The target is a molybdopterin biosynthesis protein from Corynebacterium, possibly a single domain of it.

Target sequence: MIGPENCNSVSEPIAYVIILAGGRSSRMGYDKAQVMVDGRRLIDLCLESIASVHAHPIVVSGQDLQLTAAVTQVMEEPAFGGPVAGIAAGMRCCDTKAGLIGVIAVDAPRSGNYLNQLRRVVLTHPEVGVAHAVVEGYDQPLLAVWRYEALTQALHALGSPRNVAAKRLLRSATTPVIAVPVDSSARDYDTVAELSALGRVRLR

Starting nanobody, numbered sequentially along the chain: QVQLVESGGGLVQPRGSLRLSCAASGFTFDLYTMSWYRQAPGKEREMVSTILIKSGDTNYSDSVKGRFTISRDNAKNTVYLHMNSLKPEDTAVYYCNAYSTTEKPWGQGTQVTVSS

The predicted pose of the binder on its target:
């Protein structure tokens, strides 16, 4: 009598990845998701970074990004609710209400490459509801893998997800939280000058 | 409280090797990660390598992949950084850091100098 658990220490996949592609970048007068680096949009780099995760992507944006049918896109209503409101909007698109949920932001276009590492942390620590990255010494709440139920509970504990910083969502977790240092390639980029480190930047 | 003590730093020639140790003591049963960071003069502190205590999974900065290896001795609550193919650019103070449920302790640092 051999149970499947002997073969499946890493079997639970990330079912969805919520990609935050709106909010503050729209407020600054340009859509960062559509900024080009060496001829490729930041949102497309983000989607590429999660290719090996094999999760269903849910992109939360302030406008239509003309994505393929394989990507669920939801627009924020009302707009400018902040990152936690974006996560809540993405969660409403999850038809399967179980498993693991990845969270990344378009500001960190290479960060999806670290989601499988965070997944392994969650799976090897049954008491933990969320693992998030530390990049360059700073907590990155928008590079995280959550158990679905833990994320639901954290959102519920907040009362309202609007105008809430991502770090506050981590503090509302009802389970232990693990921080995982990762390479600086997972960093975010807030300005055109910073993005120029990745290649030739073109707005639009 | 968790305390971290590094050792094993020193002067080494280019392409040489060195092994650093970080021994953890105190309430170590709830440690999740142990990491090596380094800080060269005039530069910001950067992550070098991390090991996840329960799974043994490792990750490395791009600057050291293929040259450095992190490992641990579970019985001693000690992690090691095996540094091979050392370059002058690896000269820095190396710090051990850990995360637990209650603390994020740092060691005092150990100097590694790779002669030019």
């Amino acid at each position: 009598m051999i149970g499947p658990e002997n073969c499946n220490s890493v079997s639970e996949p990330i079912a969805y990845v919520i990609i935050l592609a709106g909010g503050r970048s729209s407020r600054m007068g340009y859509d960062k998701a559509q900024v080009m680096v060496d001829g490729r949009r930041l949102i497309d780099l983000c989607l590429e970074s999660i290719a090996s995760v094999h999760a269903h992507p849910i992109v939360v944006s302030g406008q239509d990004l003309q994505l393929t049918a394989a990507v669920t896109q939801v627009m924020e209503e009302p707009a400018f609710g902040g990152p936690v409101a974006g996560i809540a909007a993405g969660m409403r698109c999850c038809d399967t209400k179980a498993g693991l949920i990845g969270v990344i932001a378009v500001d960190a276009p290479r960060s999806g490459n670290y989601l499988n590492q965070l997944r392994r942390v969650v799976l090897t620590h049954p008491e933990v509801g969320v693992a998030h990255a530390v990049v360059e010494g700073y907590d990155q709440p928008l590079l995280a893998v959550w158990r679905y139920e833990a994320l639901t509970q954290a959102l519920h504990a907040l009362g309202s997800p609007r105008n809430v910083a991502a770090k506050r969502l981590l503090r509302s977790a009802t389970t232990p939280v693990i921080a995982v240092p990762v390479d600086s390639s997972a960093r975010d980029y807030d300005t055109v000058a910073e993005l120029s480190a990745l290649g030739r930047v073109r707005l639009r | 409280q968790v305390q971290l003590v590094e050792s094993g730093g020193g002067l080494v020639q280019p392409r040489g090797s060195l092994r650093l140790s970080c021994a953890a003591s105190g309430f170590t049963f709830d440690l999740y990660t142990m990491s090596w960071y380094r800080q060269a003069p005039g530069k910001e502190r950067e992550m070098v390598s991390t090991i996840l205590i329960k799974s043994g999974d490792t990750n490395y900065s791009d600057s050291v992949k293929g040259r450095f290896t992190i490992s641990r001795d579970n019985a001693k609550n000690t992690v090691y950084l095996h540094m091979n193919s050392l370059k002058p650019e690896d000269t820095a103070v190396y710090y051990c850091n850990a995360y637990s449920t209650t603390e994020k302790p740092w060691g005092q640092g150990t100097q590694v100098t790779v002669s030019s």

All structures and binding outcomes here come from computation, and none has been measured.

The first design makes the substitution Y32->M in the binder's CDR1, and predicted affinity decreases. Y32 rests against the target's H125 and I178, whereas the methionine variant cannot be placed reliably. A flexible chain may be a poor replacement for a flat ring here, so tyrosine stays.

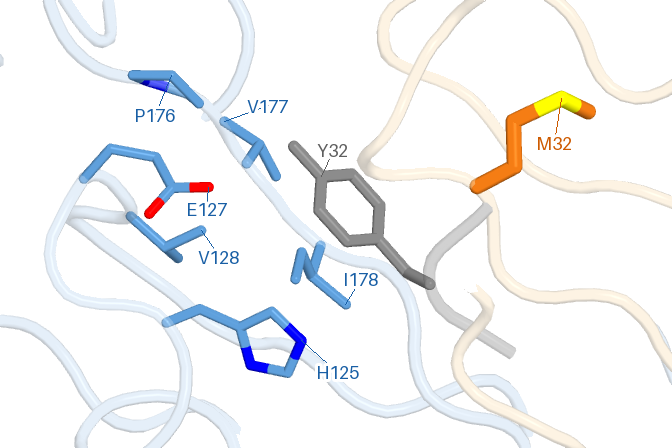
Y32->M near target H125 and I178, with the old side chain in gray, the new one in orange and target residues in blue. Dashes in these pictures mark polar contacts in a single prediction; a bond that most other predictions lack is treated as absent in the text.

In CDR2, S55->D is disfavored by the calculation. Serine lies against T124 on a target helix; with aspartate, the binding mode is uncertain. Burying a charge there, close to the binder's own D57, could be costly.

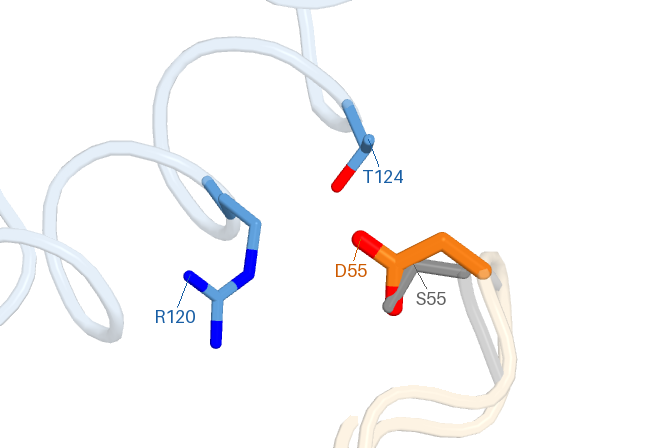
S55->D overlaid on the earlier pose, with target R120 and T124.

With K104->R in CDR3, predicted affinity rises sharply. Both residues form a salt bridge with the target's D139, but arginine's broad guanidinium group may engage the carboxylate better. Two binder residues also reach target P181: T50 hydrogen-bonds to its backbone, and Y99 packs against it. This becomes the best design so far.

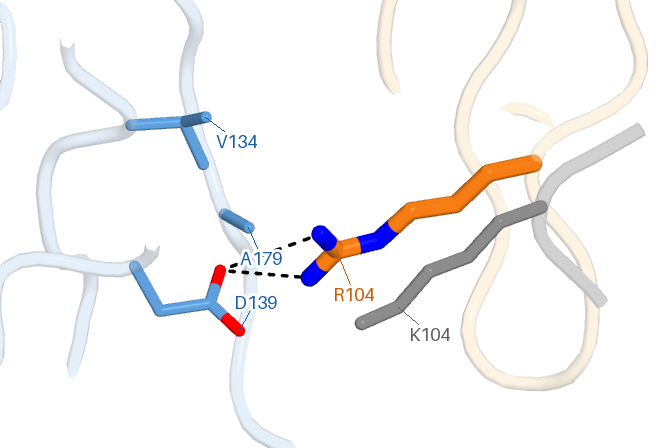
K104->R with target V134, D139 and A179.

T33->G, in CDR1, underperforms badly in silico. Threonine only grazes the target's A179 and P181, yet without it no dependable complex emerges. So light a contact hardly explains the loss; glycine may also loosen the loop.

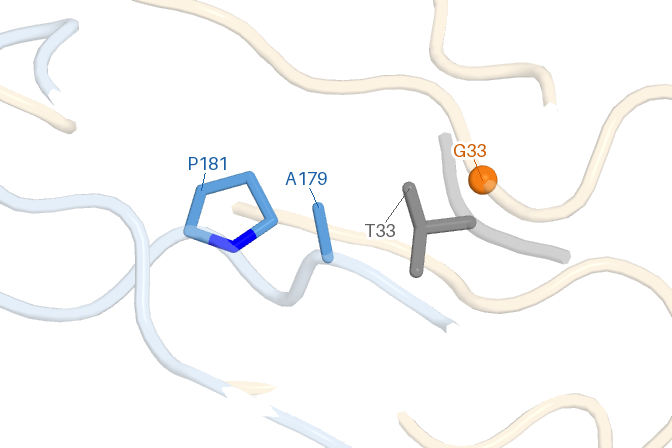
T33->G with target A179 and P181.

Predicted affinity increases with Y32->H/L52->H, and the binder shifts on the target. In CDR1, H32 keeps tyrosine's contact with target I178 but leaves H125. In CDR2, H52 retains leucine's packing on target V121, gives up V180 and adds a hydrogen bond to H125. The binder's T50 loses its bond to P181, while its D62 moves away from the like-charged target D183. Histidine's ability to both pack and hydrogen-bond may suit this partly polar patch, though neither substitution can be credited alone. Both are carried forward.

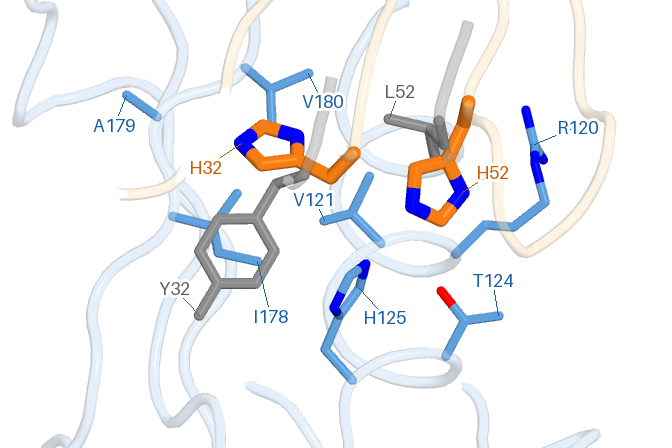
Y32->H/L52->H with target V121, H125, I178 and V180.

N59->D/R104->K is strongly disfavored relative to that design. In CDR2, D59 still touches the target's Q117, and K104 still pairs with D139. However, the binder's H52 loses V121 and H125, and its D62 again approaches D183, although its K54 gains a hold on target T124. Undoing the earlier arginine substitution plausibly hurts, but the aspartate's share cannot be separated.

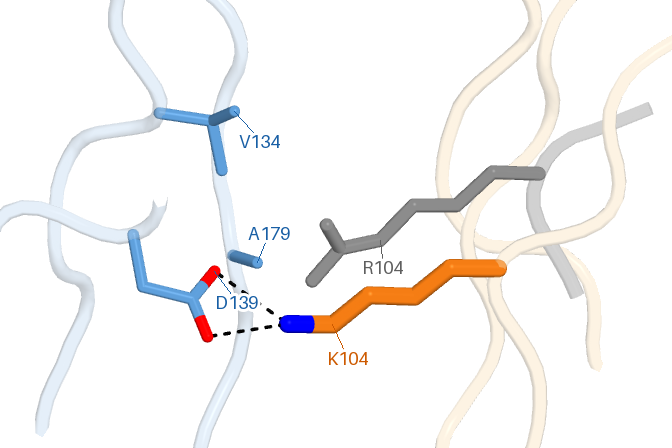
R104->K with target V134, D139 and A179.

For H32->R, predicted affinity falls steeply. Histidine sits against target I178, while the arginine variant finds no convincing position. A long, charged chain probably suits this hydrophobic strand residue less well than a compact ring.

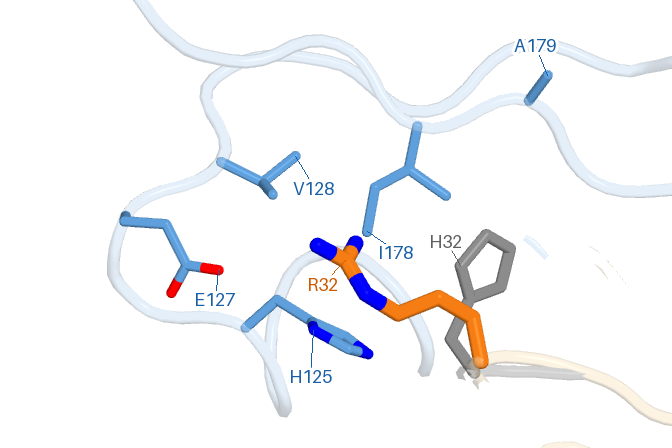
H32->R overlaid on the earlier pose, with target H125, E127 and I178.

N59->L underperforms by a wide margin in silico. Asparagine touches the target's Q117, and leucine extends that contact to Y114 and V182. The binder's T50 and T58 gain hydrogen bonds, but its T33 and M47 come off target P181, and its D62 nears D183. The site may prefer a polar amide, though the contacts do not settle why. More contact need not mean a better prediction.

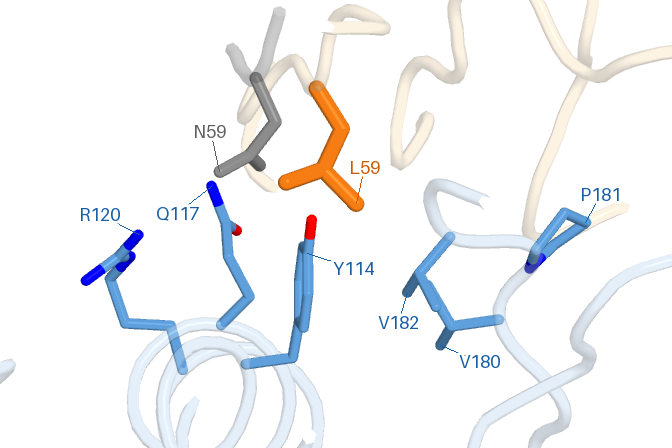
N59->L with target Y114, Q117 and V182.

D57->G in CDR2 lowers predicted affinity. Aspartate packs against the target's R120 and forms a salt bridge with it, whereas glycine scarcely reaches it. The binder's T50 and N59 pick up hydrogen bonds to the P181 backbone as M47 leaves that residue, but these apparently do not repay the lost charge pair.

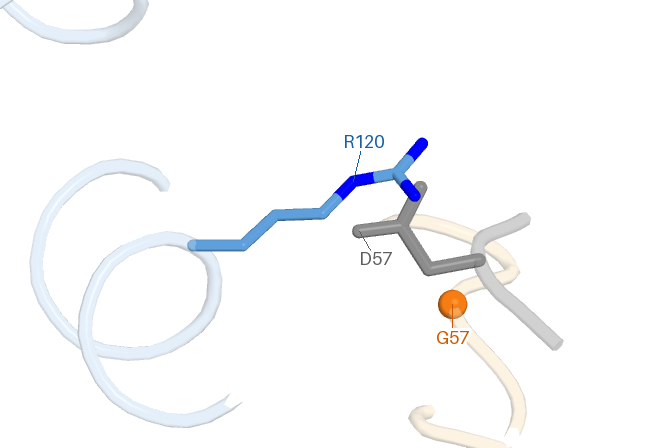
D57->G with target R120.

The calculation heavily disfavors Y99->L in CDR3. Tyrosine covers a hydrophobic patch formed by target V134, A179 and P181, and with leucine the model cannot settle on a complex. Hydrophobicity alone seems insufficient; the breadth of the ring probably matters.

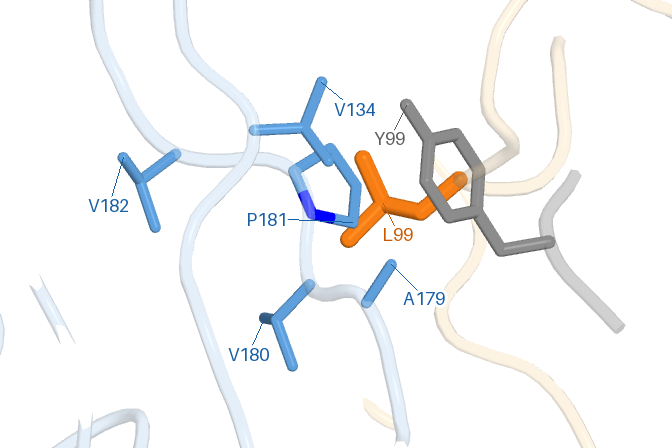
Y99->L overlaid on the earlier pose, with target V134, A179 and P181.

R104->Y brings a large decrease in predicted affinity. Neutral tyrosine cannot reproduce arginine's salt bridge to target D139, and the binder's placement becomes unreliable. A polar hydroxyl appears to be no substitute for the charge.

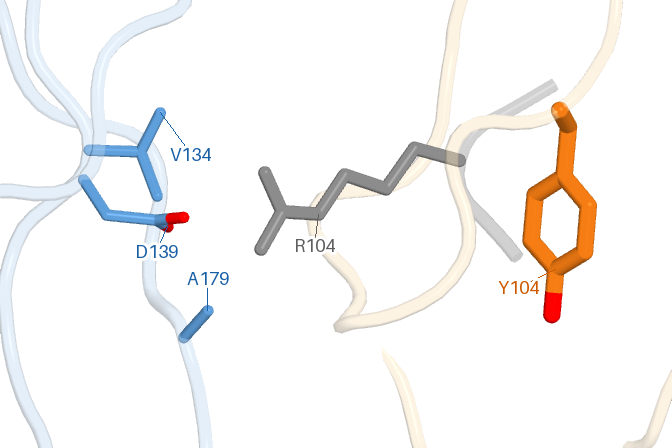
R104->Y overlaid on the earlier pose, with target V134, D139 and A179.

With K54->W in CDR2, predicted affinity again falls a long way. Lysine lies along the target's H125, while tryptophan leaves the docking unresolved. The rigid indole may be too bulky, or the positive charge may matter, since K54 paired with target E127 in the starting design.

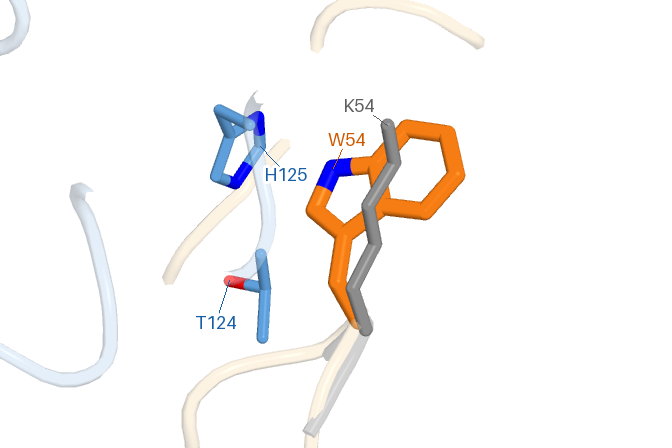
K54->W overlaid on the earlier pose, with target T124 and H125.

H32->L/D57->Q is strongly disfavored by the calculation. It removes both the ring against target I178 and the charge opposite R120, and no trustworthy arrangement results. Other replacements at each position have already fared poorly, so either substitution could be responsible.

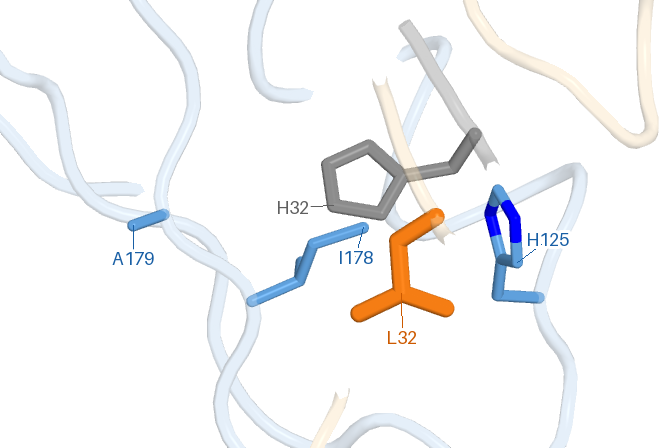
H32->L with target H125, I178 and A179.

D57->N on its own makes predicted affinity fall sharply. Asparagine has nearly aspartate's shape but no charge, and the salt bridge to target R120 gives way to a faint contact. The binder's K54 gains a hydrogen bond to T124, but its M47 leaves P181 and its D62 approaches D183. Together with the glycine result, this suggests that the charge is what counts, without clearly explaining why asparagine costs more.

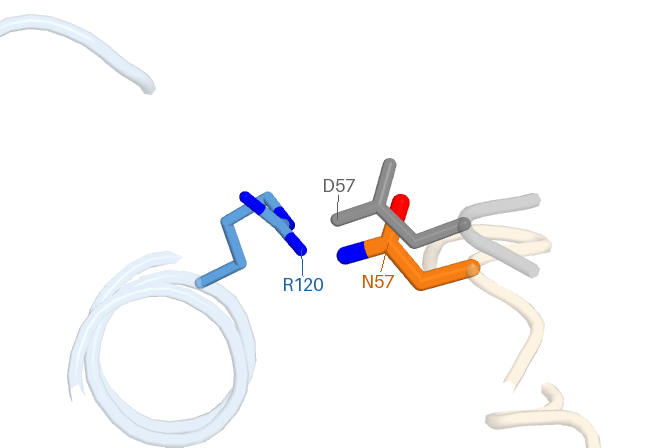
D57->N with target R120.

R104->V underperforms severely in silico. Short, nonpolar valine offers the target's D139 no partner in place of arginine, and the complex is no longer well defined. Both reach and charge are lost.

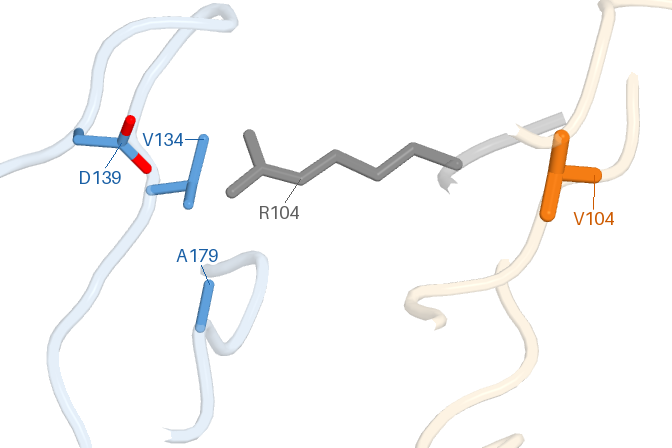
R104->V overlaid on the earlier pose, with target V134, D139 and A179.

S55->T is favored by the calculation. By this stage serine only brushes target T124, while threonine nestles against R120, V121 and T124. Its extra methyl group probably fills space along the helix without the charge that aspartate brought. The binder's T50 now packs on P181, and its D57 shifts its packing to Q117 while keeping the R120 salt bridge. Framework residue M47 trades contact with target P181 and V182 for a backbone hydrogen bond to E136. This is now the best design so far.

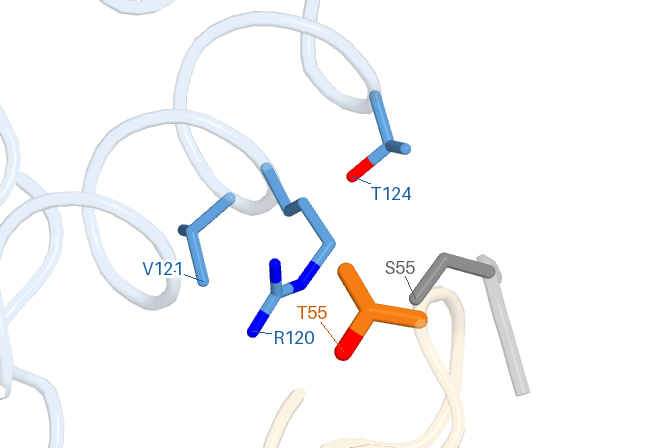
S55->T with target R120, V121 and T124.

Made on that background, R104->L causes a steep fall in predicted affinity. Arginine's salt bridge to target D139 is gone, and the modelled placement is doubtful. As with tyrosine and valine, an uncharged side chain seems unable to anchor this part of CDR3.

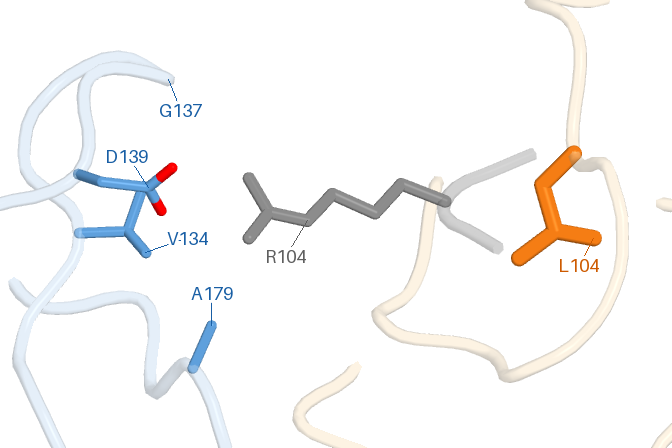
R104->L overlaid on the earlier pose, with target V134, G137 and D139.

The best design overall carries Y32->H/L52->H/S55->T/K104->R. It far outperforms the starting nanobody in silico, and its interface is predicted with confidence.

Its sequence: QVQLVESGGGLVQPRGSLRLSCAASGFTFDLHTMSWYRQAPGKEREMVSTIHIKTGDTNYSDSVKGRFTISRDNAKNTVYLHMNSLKPEDTAVYYCNAYSTTERPWGQGTQVTVSS

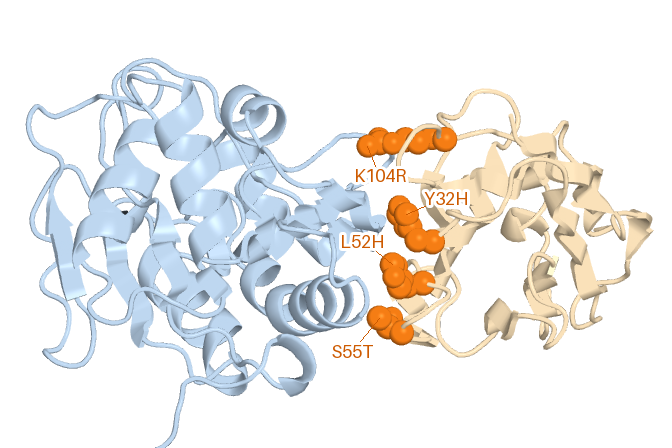
The final complex, with the target in pale blue, the binder in pale orange and side chains that differ from the start as orange spheres.

The predictions favor a binder that makes two salt bridges. Binder position 104 needs a positive charge facing target D139, with arginine well ahead of lysine, and position 57 needs aspartate facing target R120. Every neutral replacement tried at either position is disfavored.

Over the target's hydrophobic V134, A179 and P181, the predictions favor the broad ring of binder Y99, with T33 and T50 also resting on P181. Against target I178, binder position 32 appears to want a ring. Histidine there is favored together with H52, which packs on target V121.

Along the target helix, the calculation prefers small, neutral threonine at binder position 55, lysine at 54 beside target H125, and asparagine at 59, which in the final model hydrogen-bonds to target Q117 and D183. It argues against methionine or arginine at 32, glycine at 33, tryptophan at 54, aspartate at 55, and leucine at 59 or 99, even where a substitution adds contacts.